The surface this nanobody covered on its target, a DUF2004 domain-containing protein from Bacillaceae, was a partly hydrophobic stretch of beta strands bordered by loops and a helical segment rich in acidic residues. All structures and outcomes here were predicted by computer, not measured.

Target sequence: MESIQLFTKFMGLHADTAIDERKISFESTELYQDEIDEKLIPIMHLKQLPNPIQFDTLLYEDDKGNDWIAGIVVNPATNVREYIVLIHNGQPIVNEFLL

Starting nanobody: QVQLQESGGGLVQPGGSLRLSCAASGRGSIFRPMSWFRQAPGKEREFVATAGFDPDNTFYADSVQGRFTVSRDNAKNTVYLQMNSLKPEDTAVYYCAIIRREDEDDDDYYWGQGTQVTVSS

Modelled complex:
Amino acid sequence: MESIQLFTKFMGLHADTAIDERKISFESTELYQDEIDEKLIPIMHLKQLPNPIQFDTLLYEDDKGNDWIAGIVVNPATNVREYIVLIHNGQPIVNEFLL
Amino acid sequence: QVQLQESGGGLVQPGGSLRLSCAASGRGSIFRPMSWFRQAPGKEREFVATAGFDPDNTFYADSVQGRFTVSRDNAKNTVYLQMNSLKPEDTAVYYCAIIRREDEDDDDYYWGQGTQVTVSS
């Protein structure tokens, strides 16, 4: 499942508003684990992820003015999406391995 | 692209205080540390402070420790620098920066435009 579809799926589980995928902003970047705060991704989860992390970042502002941000870890060797953090109004509300 | 917008600079007397702000916009910026650097005339740009996503994950240059406080509002993706007990040697252009590594040997940053802080009688 691609990162945009994952973001839309996870927002849909938590949002009570319609999602317009055309308004989703997308960036792929590389981050070293020591650049990522432990409270954003728990250290026990980080230990199971690559270093550096290939990180798809997705942003969406809904029609009520809420900010939605996802970080999705992509395995660079397999291109499999392995992990999602979902942030709602500056607070991480999802931290999950994907399979 | 990431954009950084600093504000809050000005002229202040020694012993005074200023609060700088930097709003970040752009994709992925919330996951990267946000930092303050400064550059005095004729000197190299030097590190001042950094704020991680977690308020307990902050770092300061020795020259500002105990006088400056960095903080971050994650919902607004904004970093603040509270500068107290200002000294003439704090006079500089203050830059907001977001860390970005391009390879293991280089630090890379997105930079703001800078805001002037002048501490003078």

Numbering runs sequentially along each chain, without an antibody scheme. Each variant was built on the template, meaning the best design up to that point, and mutated residues always belong to the binder.

For binding to the target, glycine 28 to glutamine with phenylalanine 31 to valine, both in CDR1, was predicted to be detrimental. Gly28 had only grazed the target, but Phe31 had nestled among target Leu40, Phe55, Thr57, Ile69, Gly71, Val85 and Ile87. The variant could not be placed reliably. Valine was probably too small for that hydrophobic patch, though the glutamine may have contributed.

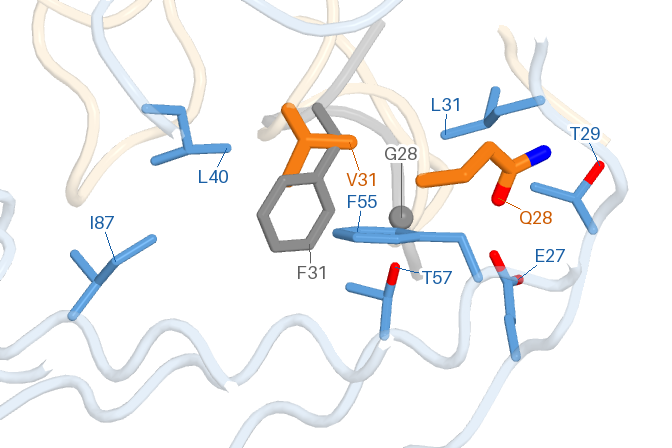
Phenylalanine 31 to valine and glycine 28 to glutamine, with old side chains gray, new ones orange, and target residues including Glu27, Leu40 and Phe55 blue. Only one of the repeated predictions is pictured each time, with dashes for its possible hydrogen bonds; the discussion ignores those that don't recur across predictions.

The predicted affinity conferred by phenylalanine 31 to glutamate trailed that of the template. Again no dependable binding mode emerged. Burying a carboxylate among nonpolar side chains is costly, which plausibly compounded the loss of the ring.

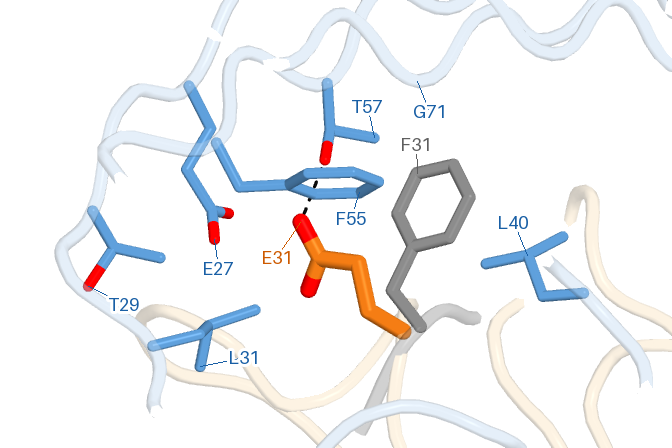
Phenylalanine 31 to glutamate, near target Leu31, Leu40 and Phe55.

Carrying isoleucine 99 to tyrosine and arginine 101 to lysine in CDR3, the modelled complex appeared far more stable than the template. Ile99 had just brushed target Glu35, whereas Tyr99 lay against Asp34 and Glu35 and hydrogen-bonded to Asp34. Lys101 kept the arginine's contact with target Tyr32, adding a salt bridge to Asp34 and a backbone hydrogen bond to Glu35. Elsewhere, binder Asn57 and Ala75 reached target Asp37 and Asp67, respectively. A hydroxyl and an amine both suit this acidic helix, so neither mutation could take sole credit. Both entered the template.

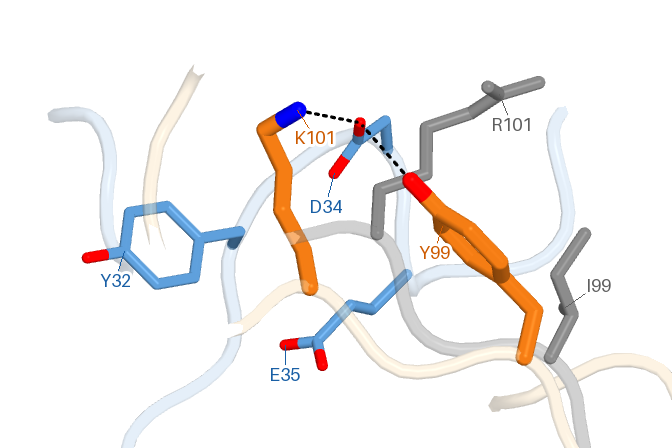
Isoleucine 99 to tyrosine and arginine 101 to lysine by target Tyr32, Asp34 and Glu35, with the old binder overlaid on the new pose.

The mutant with phenylalanine 53 to tryptophan in CDR2 and tyrosine 99 to glutamate was expected to bind far less avidly than the template. Trp53 retained the contacts with target Asp37, Leu40 and Ile87 and added a hydrogen bond to the Gly90 backbone. Glu99, however, lost target Asp34, and binder Asn57 lost its bond to target Asp37. An acid facing an acidic helix was the likelier culprit.

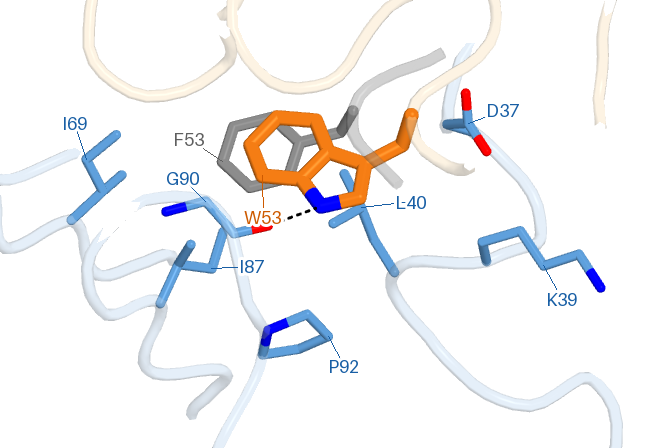
Phenylalanine 53 to tryptophan, near target Asp37, Leu40, Ile87 and Gly90.

Glycine 26 to alanine and glycine 28 to arginine, when placed in the template's CDR1, shifted predicted binding unfavorably. Ala26 made no lasting contact, while Arg28 traded a backbone hydrogen bond to target Glu27 for a salt bridge and leaned on Thr57 and Leu59. Despite further gains nearby, binder Phe31 lost its backbone bond to target Asp37, and binder Pro33 and Phe53 lost packing. The loop seemed to have bought new contacts with more valuable ones.

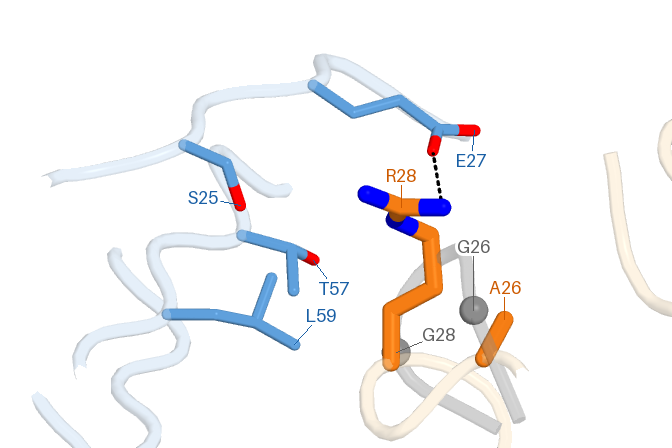
Glycine 26 to alanine and glycine 28 to arginine by target Glu27, Thr57 and Leu59, with the old binder overlaid on the new pose.

Next came tyrosine 99 to asparagine with aspartate 103 to valine, and the result was a much looser predicted binder, with no trustworthy placement. Asp103 in CDR3 had made no steady contact, so suspicion fell on position 99, where asparagine lacked the reach and flat surface that tyrosine had offered target Asp34 and Glu35.

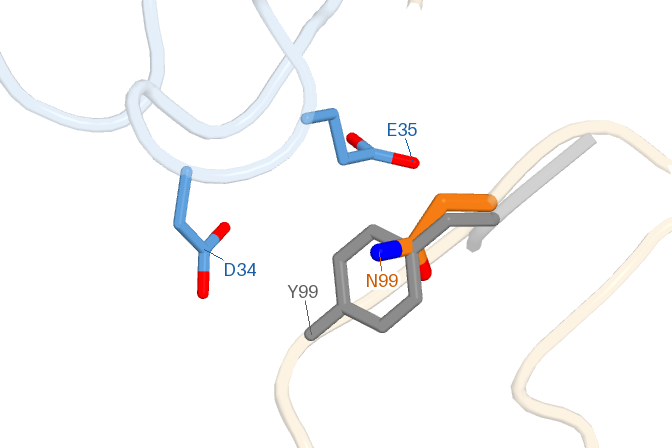
Tyrosine 99 to asparagine, beside target Asp34 and Glu35.

For predicted binding, arginine 27 to lysine with glycine 28 to arginine was strongly detrimental. Both original CDR1 residues had made backbone hydrogen bonds to target Glu27. These gave way to Lys27 resting on target Leu59 and Arg28 pairing with target Glu27. Once more, a salt bridge from position 28 apparently failed to repay lost backbone bonds.

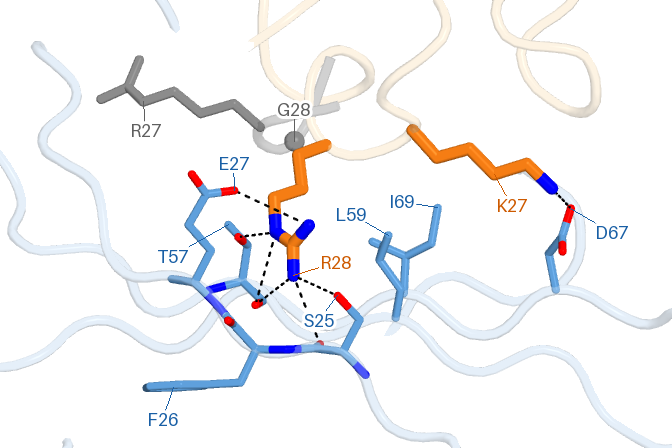
Arginine 27 to lysine and glycine 28 to arginine by target Glu27 and Leu59, with the old binder overlaid on the new pose.

The computed affinity with tyrosine 99 to proline fell short of the template's. Proline still touched target Glu35 but gave up both the packing and the hydrogen bond at Asp34. This single mutation supported a role for the tyrosine itself, although proline may also have constrained the backbone.

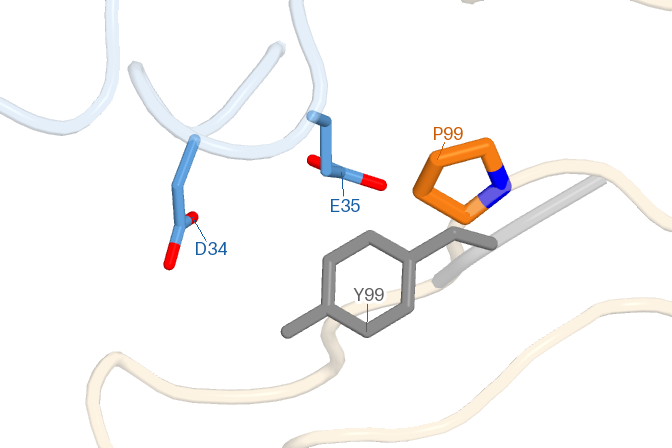
Tyrosine 99 to proline, beside target Asp34 and Glu35.

With arginine 27 to lysine and proline 55 to glutamine, the modelled complex appeared about as stable as the template, which was retained. Lys27 preserved the backbone hydrogen bond to target Glu27, and position 55 in CDR2 had no consistent contact either way. That pointed to Arg28 as the problem in the earlier pairing with Lys27.

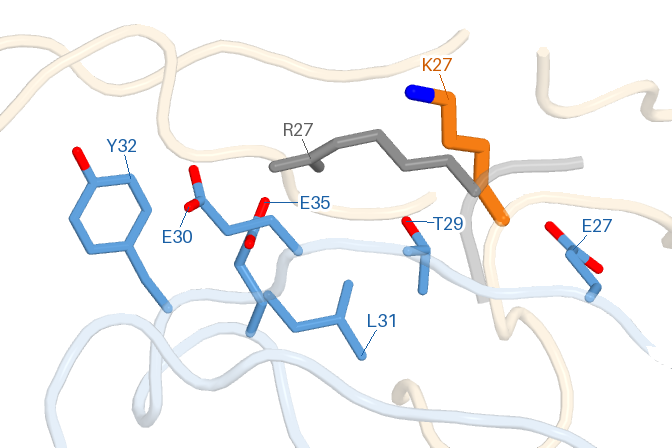
Arginine 27 to lysine, near target Glu27, Thr29 and Glu35.

The mutant combining phenylalanine 53 to tryptophan with tyrosine 99 to glycine was predicted to bind much less avidly. Trp53 matched the phenylalanine's contacts, but Gly99 let go of the target helix, and binder Arg32 and Lys101 slipped off target Leu31 and Tyr32, respectively. Losing the tyrosine could explain this, though tryptophan was never tested alone.

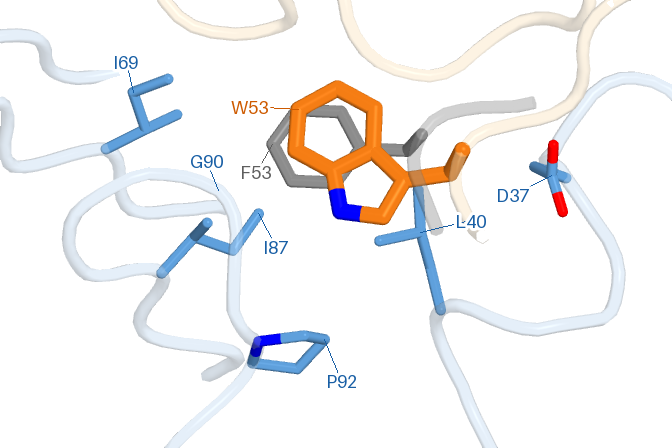
Phenylalanine 53 to tryptophan, near target Asp37, Leu40 and Ile87.

Arginine 32 to serine in CDR1 and aspartate 103 to serine, placed in the template, shifted computed binding favorably. Arg32 had touched target Leu31 and formed a salt bridge with Glu35; Ser32 instead hydrogen-bonded to that glutamate's backbone. Binder Arg100 took over the salt bridge, and binder Phe31 picked up target Leu31. Ser103 only skimmed target Tyr32. Less crowding at 32 or less negative charge at 103 could have helped, and both serines were carried forward.

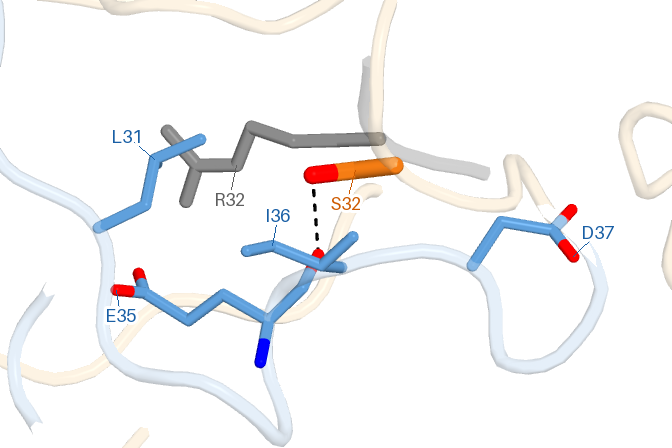
Arginine 32 to serine, beside target Leu31, Glu35 and Asp37.

The next variant, glycine 52 to threonine with aspartate 56 to serine in CDR2, was modelled as a looser binder. Thr52 pressed against target Asp37, which the glycine had scarcely touched, while position 56 stayed out of steady contact. Binder Asn57 lost its hydrogen bond to that aspartate, perhaps through crowding, and binder Arg27 and Asn74 also lost contacts.

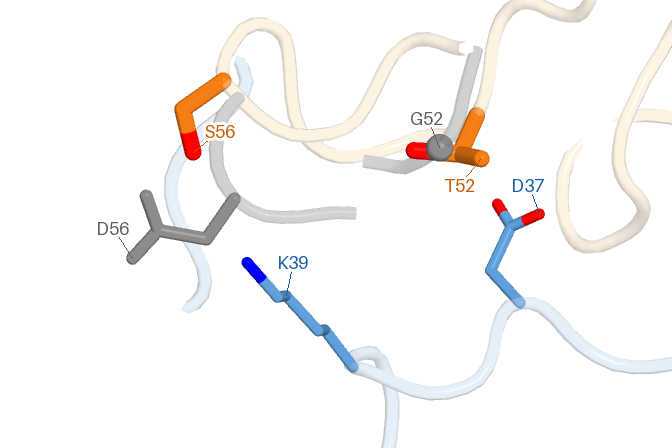
Glycine 52 to threonine and aspartate 56 to serine, near target Asp37 and Lys39.

For binding, phenylalanine 31 to aspartate with lysine 101 to serine was predicted to be severely detrimental, and no convincing complex emerged. The pair removed both the ring from the target's hydrophobic patch and the salt bridge to target Asp34, so their costs could not be separated.

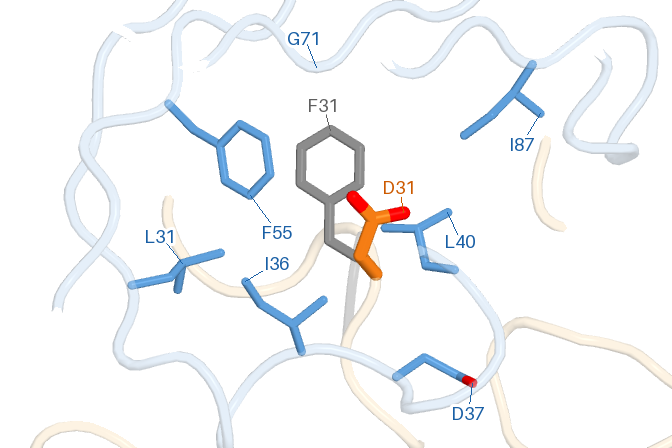
Phenylalanine 31 to aspartate by target Leu31, Asp37, Leu40 and Phe55, with the variant overlaid on the earlier pose.

The expected affinity conferred by serine 32 to aspartate and proline 33 to aspartate lagged far behind the template's. In CDR1, Ser32 had bonded to the backbone of target Glu35, and Pro33 had rested on target Asp37. The variant's position was too uncertain to read contacts from, but repulsion between acids was a reasonable inference.

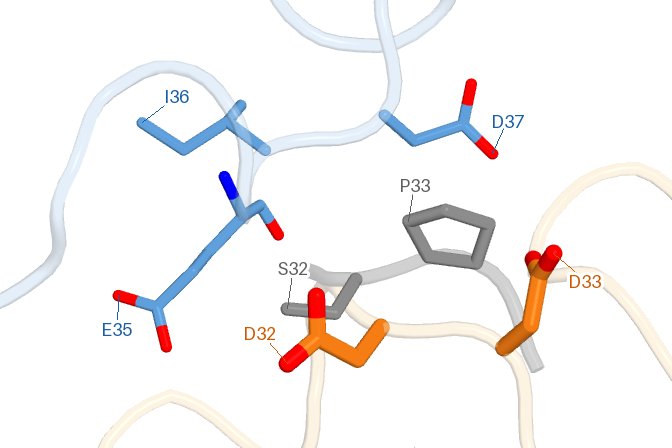
Serine 32 and proline 33 each to aspartate, beside target Glu35, Ile36 and Asp37.

Carrying glycine 28 to serine and asparagine 57 to leucine, the predicted complex appeared less stable than the template. Ser28 settled against target Thr29, where glycine had made only glancing contact. Leu57 in CDR2 still touched target Lys39, but its side chain could not hydrogen-bond to Asp37. Either that loss or reduced flexibility at 28 might have been responsible.

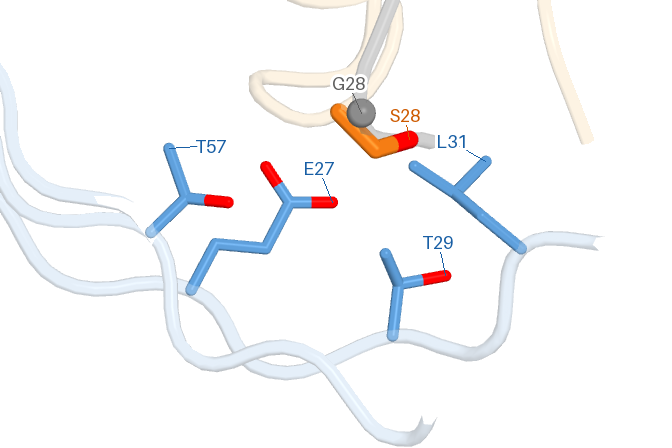
Glycine 28 to serine, near target Glu27, Thr29 and Leu31.

The phenylalanine 53 to leucine mutant was expected to bind far more avidly than the template, and was adopted. Leucine kept the backbone hydrogen bond to target Asp37 and the packing on Asp37 and Leu40, but released Ile87. Binder Ile30 gained target Leu59, and framework Ala75 moved from target Asp67 to Glu61, which also came near the like-charged binder Asp73. The smaller side chain may have let the nanobody settle differently, but these mixed changes did not explain so large a gain.

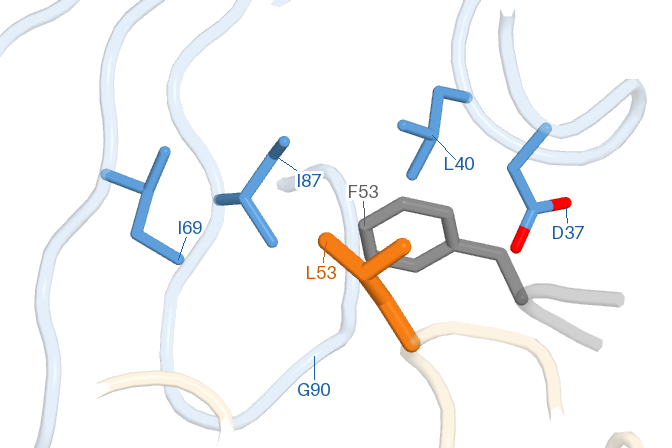
Phenylalanine 53 to leucine, near target Asp37, Leu40 and Ile87.

That variant was the best overall, with a confidently modelled interface and far better predicted binding than the start. It carried arginine 32 to serine, phenylalanine 53 to leucine, isoleucine 99 to tyrosine, arginine 101 to lysine and aspartate 103 to serine.

Final nanobody: QVQLQESGGGLVQPGGSLRLSCAASGRGSIFSPMSWFRQAPGKEREFVATAGLDPDNTFYADSVQGRFTVSRDNAKNTVYLQMNSLKPEDTAVYYCAIYRKESEDDDDYYWGQGTQVTVSS

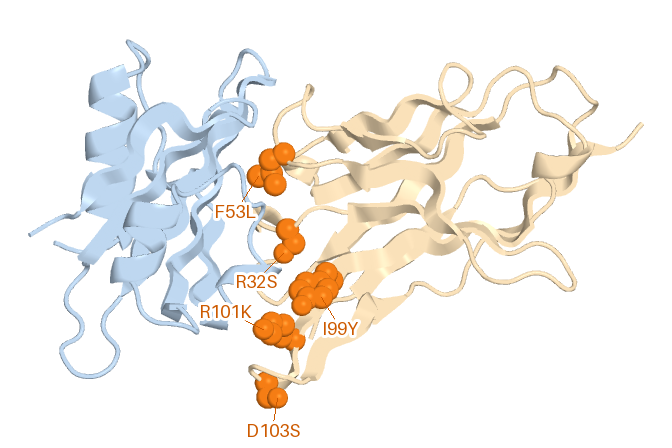
The final complex, with the target pale blue, the binder pale orange and side chains changed from the start as orange spheres.

The predictions favored a binder with a large hydrophobic ring, Phe31, on the target patch around Leu40, Phe55 and Ile69, and leucine over phenylalanine at position 53. Facing target Asp34 and Glu35, they favored Tyr99 alongside the positive Arg100 and Lys101. Small polar residues suited positions 32 and 103, at least together, and Gly28, Pro33, Gly52 and Asn57 seemed best left alone, although each was changed only in a pair. The things to avoid were acids at 31, 32, 33 or 99, loss of the ring at 31 or 99, and added CDR1 bulk that gained salt bridges at the expense of backbone hydrogen bonds.